The target was the HicB-like antitoxin of toxin-antitoxin system domain-containing protein from Eubacteriales.

Target sequence: MSLRFEEFLSPLPTGGLEGEIKVGIRVQVHEDTEDGGFYAVTPDVPGCASRGSTKEEAVENFKEAIRFFLIENAH

Starting antibody Fv, numbered sequentially along each chain: VH: EVQLLQSGAELVRPGALVKLSCKASGFTYSDYVIHWVKQRPEQGLEWFGWINMDNGNSIYDPKFQGKASITADTSSNTAYLQLSSLTSEDTAVYYCAGLDVPNLRIGYWGQGTSVTVSS VL: DVLMTQTPLSLPVSLGDQASISCRSSQSLLYKNTIEMLEWYLQKPGQSPKLLIYKVSHRASGVPDRFSGSGSGTDFTLKISRVEAEDLGVYYCFQLSKLPSTFGGGTKLEIK

The two are predicted to dock like this:
């Protein structure tokens, strides 16, 4: 899996670094005309899809799904 | 209408390298994924991996990561499967298949490319 | 890897019979609010696989309504209510819910 990382790092008094490393995952939300409601997908991880009754719920469920998917496939 | 056109049959020697192509047409935008699938003679189907045709990112079945290289030329809508260090176990038909991301289905298959590794 | 076990390996039928093919995954394909990415394919001799069912139970365009898919979690079933000659061939289940994606071993539907 090829992920893009962004670094937000600042110097420490000891000469080291601290901050955040971020990864972005592009999400698409579509209306599910077959089953009703909405679903969230990403072409970056094509097996990871989630549903919700609203667009916002589909995105929240997607966050949980993608976290689980990445943990399960981190080998 | 979506179509996947694969390159022609290959007859190669053991230890050689071959590069197969899969040209996509009819997708309305770049939000699709190409999967590669192997089928040995009189055997079942085996998934190798996929590639995001928009950004070229790929995922492999770990068992094939040293054998197979999946790449794309996004300007020509063409995906490639390169197979290295060929043996008789690589003799198979290789299919490309398109995943329609908005509809969550692999609905489009190429005609297959036959690769024969002669000993 | 998720192992997809199909039964039976061979299914001899008479035309007009109902046929039922089982696909069992070694791990659940269901996780909370995710969509189960389970598909069924028919492959006839010398042809590419053709999609019949996606997302467990949705028929692909042009697939007759005598085909139906069902199941959840680890147990999935494809049913053909009245087998016709054009239905003969090898049926595969396929999961894209977990990496690596995996096919079942196939079920040959044939005339007895």
């Amino acid at each position: 899996m090829s992920l893009r990382f962004e670094e937000f790092l600042s110097p420490l008094p000891t000469g080291g670094l601290e901050g955040e490393i971020k990864v972005g995952i592009r999400v698409q939300v579509h209306e599910d005309t077959e089953d009703g409601g909405f679903y969230a997908v990403t072409p970056d991880v094509p097996g990871c899809a989630s549903r919700g009754s609203t667009k916002e719920e589909a995105v929240e469920n997607f966050k949980e799904a993608i976290r689980f998917f990445l943990i399960e496939n981190a080998h | 209408e979506v179509q996947l056109l694969q390159s022609g049959a290959e007859l190669v020697r053991p230890g050689a390298l071959v590069k197969l192509s899969c040209k996509a047409s009819g997708f309305t935008y770049s939000d699709y994924v190409i999967h590669w699938v192997k089928q040995r003679p009189e055997q079942g189907l085996e998934w190798f991996g996929w590639i995001n045709m928009d950004n070229g990112n790929s995922i492999y079945d770990p068992k094939f990561q040293g054998k197979a290289s999946i790449t794309a030329d996004t300007s020509s809508n063409t995906a490639y499967l390169q197979l290295s260090s060929l043996t008789s176990e690589d003799t198979a038909v290789y299919y490309c298949a398109g995943l329609d991301v908005p509809n969550l289905r692999i609905g489009y298959w190429g005609q297959g490319t036959s690769v024969t590794v002669s000993s | 890897d998720v192992l997809m076990t199909q039964t039976p390996l061979s299914l001899p039928v008479s035309l007009g019979d109902q046929a039922s093919i089982s696909c069992r995954s070694s791990q659940s394909l269901l996780y909370k609010n995710t969509i189960e990415m389970l598909e069924w394919y028919l492959q006839k001799p010398g042809q590419s696989p053709k999609l019949l069912i996606y997302k467990v139970s949705h028929r692909a365009s042009g697939v007759p309504d005598r085909f139906s898919g069902s199941g959840s979690g680890t147990d999935f079933t494809l049913k053909i209510s009245r087998v016709e000659a054009e239905d003969l061939g090898v049926y595969y289940c396929f999961q894209l819910s977990k990496l690596p994606s995996t096919f079942g071993g196939g079920t040959k539907l044939e005339i007895k």

Nothing here was measured in the lab; all structures and binding effects were predicted by computation.

The first variant combined heavy-chain V to I at position 33, N to H at position 52 and S to D at position 58 with light-chain N to I at position 33. Heavy-chain V33 had rested on target P46, N52 had hydrogen-bonded to target D44, and S58 had grazed target M1. Light-chain N33 had paired backbones with target R51 and hydrogen-bonded to target N61. For this binder, the set was predicted to hinder binding severely, so the starting design remained the current lead. No reliable complex emerged; disruption of the asparagines' hydrogen bonds was one possible cause.

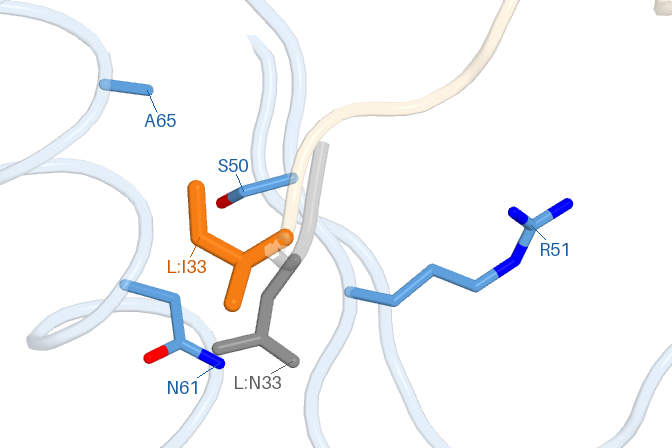
Light-chain N to I at position 33 beside target S50, R51, N61 and A65, with the old side chain gray, the new one orange and target residues blue. Each close-up shows one of several predicted models, with close polar atoms joined by dashes; the description keeps to bonds found in a majority of the models.

The second variant changed heavy-chain D to K at position 31, where the aspartate had formed a salt bridge with target R26 and a hydrogen bond with target Q28. With this substitution, the complex was predicted to be far less stable. The variant could not be placed with confidence, probably because the charge reversal turned attraction to target R26 into repulsion.

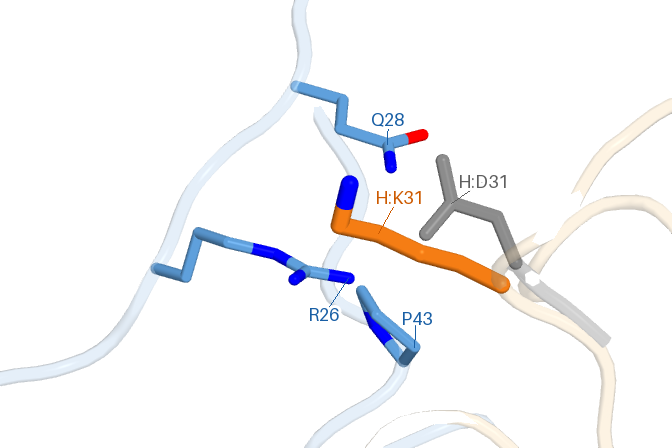
Heavy-chain D to K at position 31, overlaid on the earlier pose, with target R26, Q28 and P43.

Heavy-chain N to Q at position 52 came next, with light-chain H to R at position 58, L to I at position 96 and S to T at position 97. Heavy-chain N52 had bonded to target D44. Light-chain H58 had contacted target E34 and D35, L96 had packed against target G47, and S97 had brushed target G47 and F69. The target was expected to find this variant a looser partner. Its binding geometry was uncertain, leaving the cause unresolved.

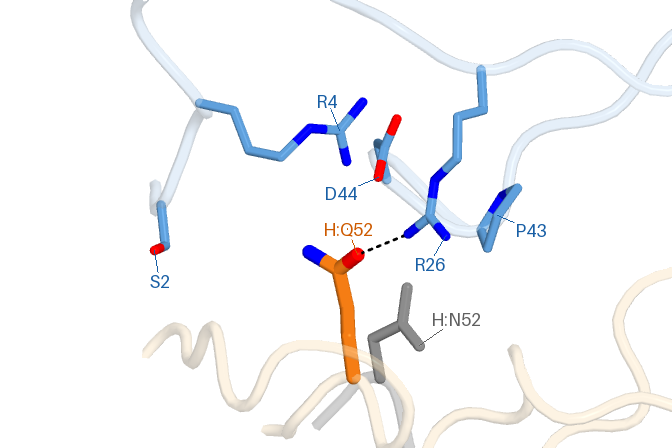
Heavy-chain N to Q at position 52, with target S2, R4, R26, P43 and D44.

Light-chain L to M at position 96 replaced only the leucine lying against target G47. Binding-wise, the variant was predicted to be improved, and it became the current lead. The methionine made only faint contact with that glycine, so the contacts did not explain the gain. A flexible, unbranched side chain may have been easier to accommodate.

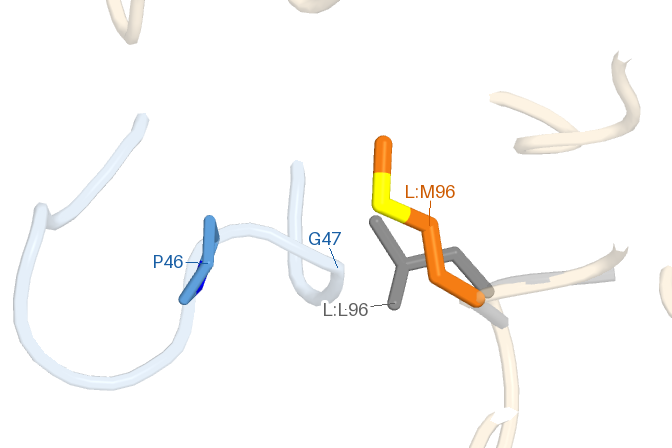
Light-chain L to M at position 96, with target P46 and G47.

The next variant paired heavy-chain V to T at position 33 with L to A at position 104. The valine had covered target P43 and P46, and the leucine target Y39, V41 and A49. With both installed, the binder was modelled as inferior to the current lead. The threonine kept only target P46, the alanine scarcely reached target V41, and the bonds from heavy-chain D31 to target Q28 and heavy-chain N52 to target D44 disappeared. These losses likely outweighed the contacts gained elsewhere.

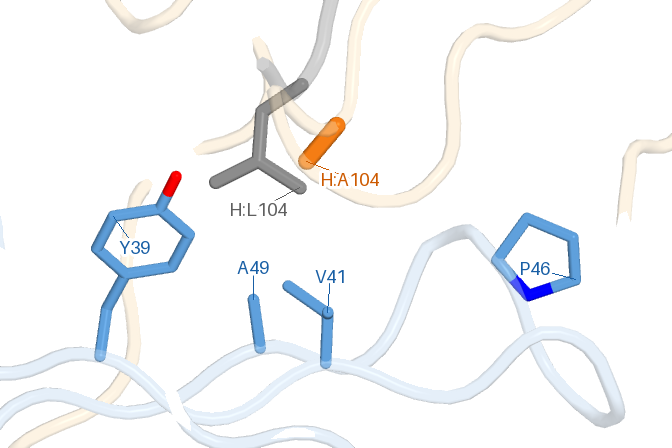
Heavy-chain L to A at position 104, with target Y39, V41, P46 and A49.

Light-chain N to S at position 33 was tried with light-chain Y to D at position 54. The asparagine had bonded to target R51 and N61, and the framework tyrosine to target E34. The pair was predicted to hinder binding greatly. No dependable structure resulted, but serine may have been too short to reach target N61, and aspartate could have repelled target E34.

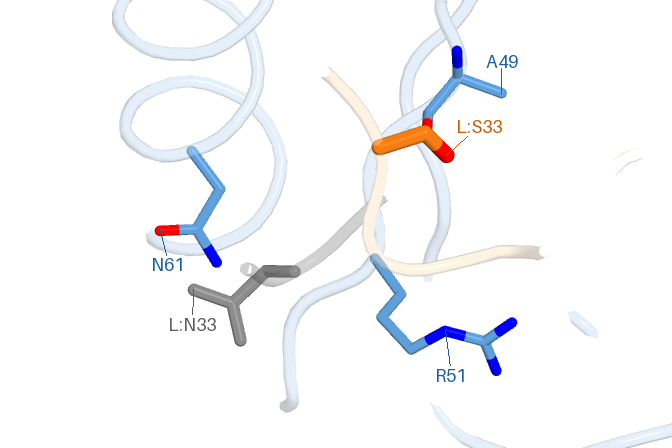
Light-chain N to S at position 33, overlaid on the earlier pose, with target A49, R51 and N61.

Another variant joined heavy-chain L to Q at position 99 with light-chain T to V at position 34. The leucine had leaned on target P46, while the threonine had skimmed target A49, S50 and A65. Once the binder acquired both, the complex was computed to be more stable, making this the current lead. The valine packed against target A65, although the glutamine hardly met target P46 and heavy-chain L104 lost its packing with target V41 and A49. Trading a hydroxyl for a methyl plausibly suited the nonpolar alanine, but neither substitution was tested alone.

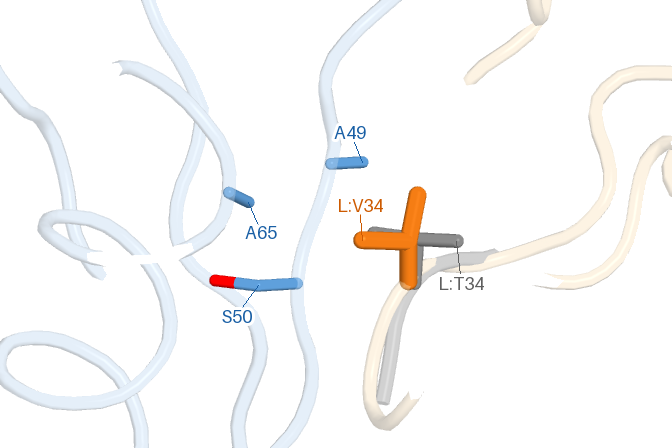
Light-chain T to V at position 34, with target A49, S50 and A65.

Heavy-chain D to F at position 54 and S to V at position 58 followed. The aspartate had been salt-bridged to target R26, and the serine had just reached target M1. The target was predicted to find this an essentially unchanged partner, and neither substitution was kept. The phenylalanine only grazed target R26, while the valine's backbone hydrogen-bonded to that of target S2. The new bond may have offset the lost bridge, or that bridge may have contributed little.

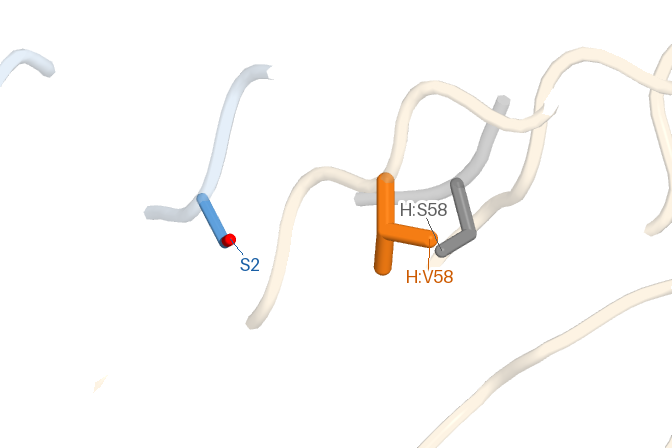
Heavy-chain S to V at position 58, with target S2.

Light-chain M to F at position 37 altered a residue resting on target G47. In predicted binding, the variant was about unchanged, and the current lead stood. The ring spread across target G47, C48 and A49, so broader contact here apparently added little.

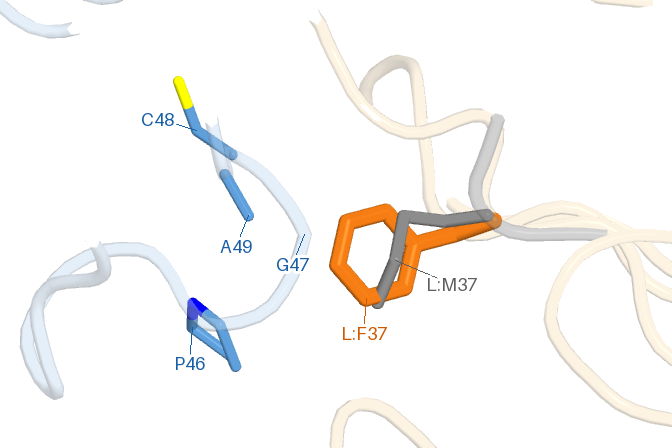
Light-chain M to F at position 37, with target P46, G47, C48 and A49.

Heavy-chain L to V at position 104 was then combined with light-chain K to S at position 55. The leucine had packed against target Y39, and the lysine had formed salt bridges with target E34 and D35. With these installed, the binder was expected to prove far inferior. It had no well-defined placement on the target. Losing a positive charge beside that acidic loop was a likely cause, though the shorter valine could have contributed.

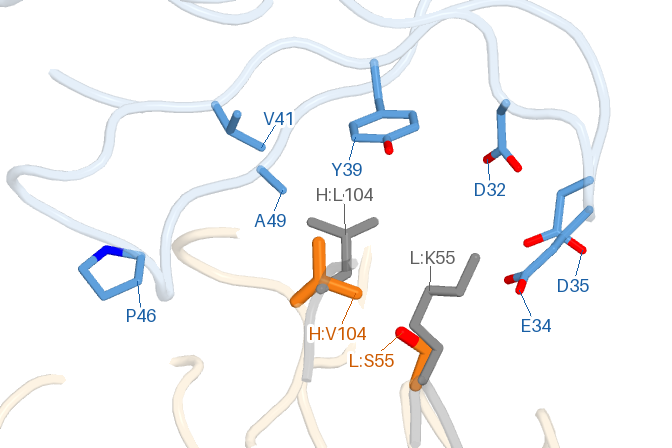
Heavy-chain L to V at position 104 and light-chain K to S at position 55, overlaid on the earlier pose, with target E34, D35, Y39 and V41.

Light-chain K to N at position 55 changed only the lysine bridging target E34 and D35. For this binder, the substitution was predicted to hinder binding sharply. Again no trustworthy complex was obtained, suggesting that a neutral polar group could not stand in for the charge.

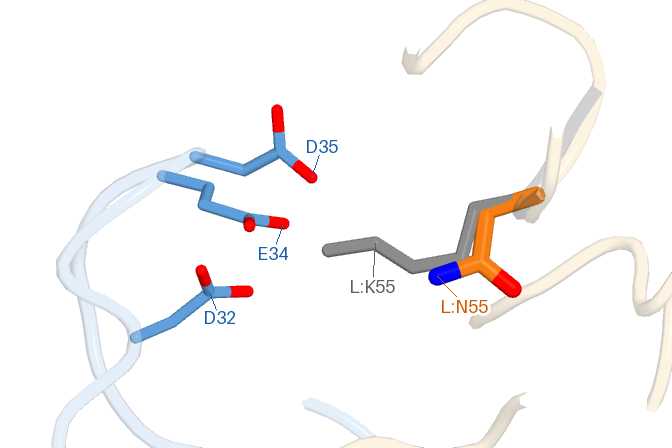
Light-chain K to N at position 55, overlaid on the earlier pose, with target D32, E34 and D35.

Light-chain Y to R at position 31 replaced a tyrosine that had hydrogen-bonded to target E64 and lain against target F68. Given this substitution, the complex was predicted to be more stable, and the variant became the current lead. The arginine instead formed a salt bridge with target E72. Charge pairing on this helix was presumably worth more than the tyrosine's contacts.

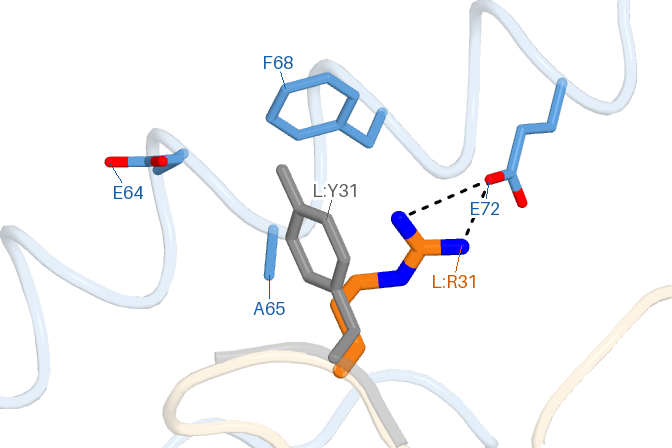
Light-chain Y to R at position 31, with target E64, A65, F68 and E72.

The next variant carried heavy-chain R to H at position 105 and light-chain M to T at position 37, Y to R at position 54 and H to K at position 58. Heavy-chain R105 had brushed target E34, and light-chain M37 had sat against target G47. Light-chain Y54 and H58 had both packed against target E34, hydrogen-bonding to target E34 and D35 respectively. The target was expected to find the result a looser partner. Light-chain R54 and K58 formed salt bridges with those same acids, but light-chain T37 scarcely met target G47 and heavy-chain H105 held no steady contact. The added charges may not have repaid the lost packing.

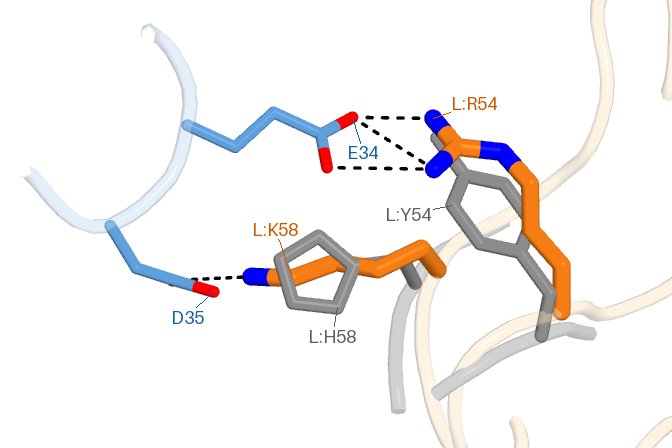
Light-chain H to K at position 58 and Y to R at position 54, with target E34 and D35.

Heavy-chain N to D at position 57 and S to Q at position 58 were tried with light-chain N to T at position 33 and K to R at position 55. Heavy-chain N57 and S58 had bonded to target D44 and S2 respectively, light-chain N33 to target R51 and N61, and light-chain K55 to target D32, E34 and D35. Binding-wise, the variant was modelled as heavily impaired. The aspartate bridged to target R4 but sat near the like-charged D44, and the arginine dropped target E34 while approaching the positive R51. The glutamine and threonine lost the hydrogen bonds to target S2 and N61. Repulsion and lost bonds probably acted together.

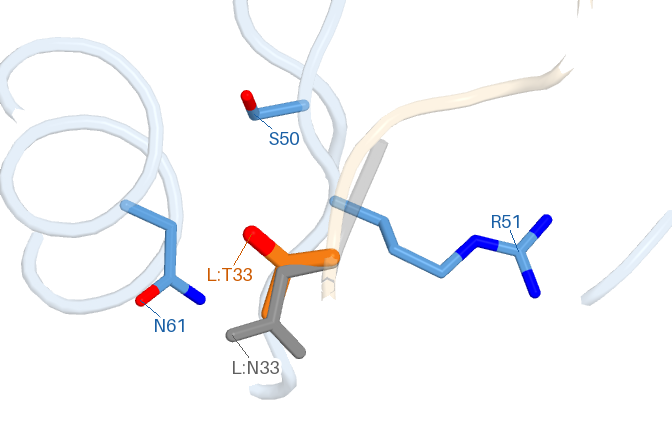
Light-chain N to T at position 33, with target S50, R51 and N61.

Heavy-chain Y to L at position 32, S to T at position 58 and I to Y at position 59 came with light-chain S to N at position 97. Heavy-chain Y32 had lacked steady contact, S58 had paired backbones with target S2, and I59 had rested on target M1; light-chain S97 had grazed target G47 and F69. With all four installed, the binder was predicted to be superior, and it became the current lead. The threonine added a hydrogen bond to target S2, while the other three contacted the target much as before. Elsewhere, heavy-chain S30 bonded to target R26 and heavy-chain Q99 to the backbone of target P46, though heavy-chain W50 lost its bond to target D44. The new bonds may have helped, but no single substitution could be credited.

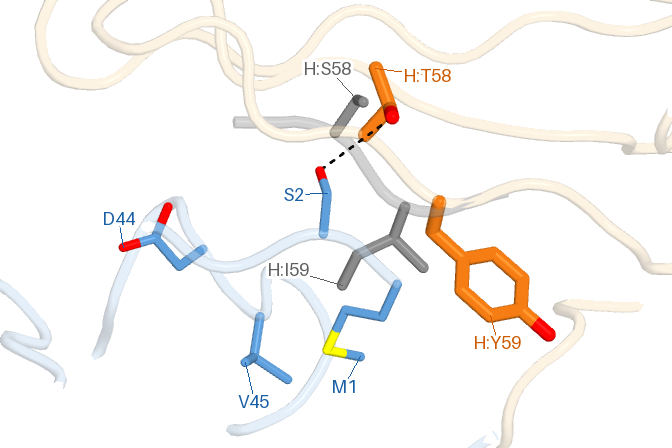
Heavy-chain S to T at position 58 and I to Y at position 59, with target M1, S2, D44 and V45.

Heavy-chain N to S at position 55 was paired with heavy-chain Y to A at position 59. The asparagine had touched target R4 and bonded to target D44, and the tyrosine had lain on target M1. The pair was predicted to be roughly binding-neutral and was not kept. The serine preserved the hydrogen bond and the alanine still met target M1, now joined by heavy-chain W50, which suggested that neither position needed bulk.

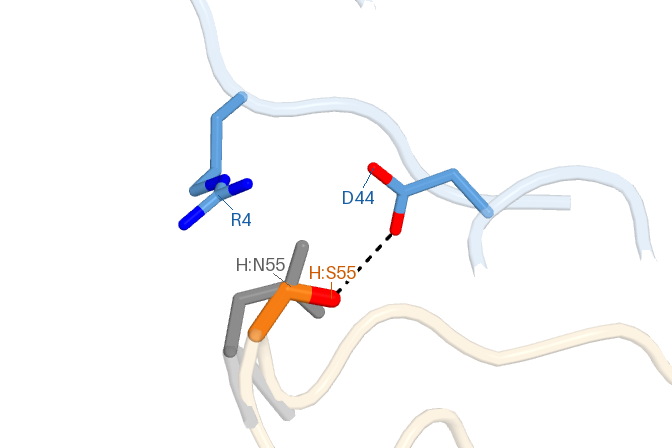
Heavy-chain N to S at position 55, with target R4 and D44.

The best design overall had acquired heavy-chain L32, T58, Y59 and Q99 and light-chain R31, V34, M96 and N97. It was predicted to bind far better than the starting antibody, with a confidently modelled interface.

Final sequence: VH: EVQLLQSGAELVRPGALVKLSCKASGFTYSDLVIHWVKQRPEQGLEWFGWINMDNGNTYYDPKFQGKASITADTSSNTAYLQLSSLTSEDTAVYYCAGQDVPNLRIGYWGQGTSVTVSS VL: DVLMTQTPLSLPVSLGDQASISCRSSQSLLRKNVIEMLEWYLQKPGQSPKLLIYKVSHRASGVPDRFSGSGSGTDFTLKISRVEAEDLGVYYCFQMNKLPSTFGGGTKLEIK

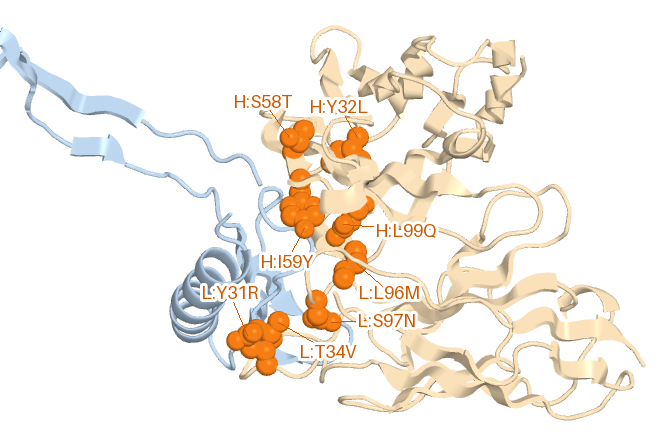
The whole final complex, with the target pale blue, the binder pale orange and side chains differing from the start as orange spheres.

The predictions favored well-placed complementary charges: an acid at heavy-chain 31 facing target R26, lysine at light-chain 55 facing target D32, E34 and D35, and arginine at light-chain 31 reaching target E72. Mostly on the evidence of combined substitutions, they also favored neutral hydrogen-bonding side chains at heavy-chain 52, 55 and 57 around target D44, asparagine at light-chain 33 for target N61, and polar rings at light-chain 54 and 58 against target E34. The preferred nonpolar residues were heavy-chain V33 on target P43 and P46, heavy-chain L104 on target Y39, light-chain V34 on target A65 and light-chain M96 near target G47. Extra bulk at light-chain 37 offered no predicted benefit. The models disfavored reversing the charge at heavy-chain 31, neutralizing light-chain 55, shrinking heavy-chain 104, and adding salt bridges at the price of lost packing or a nearby like charge.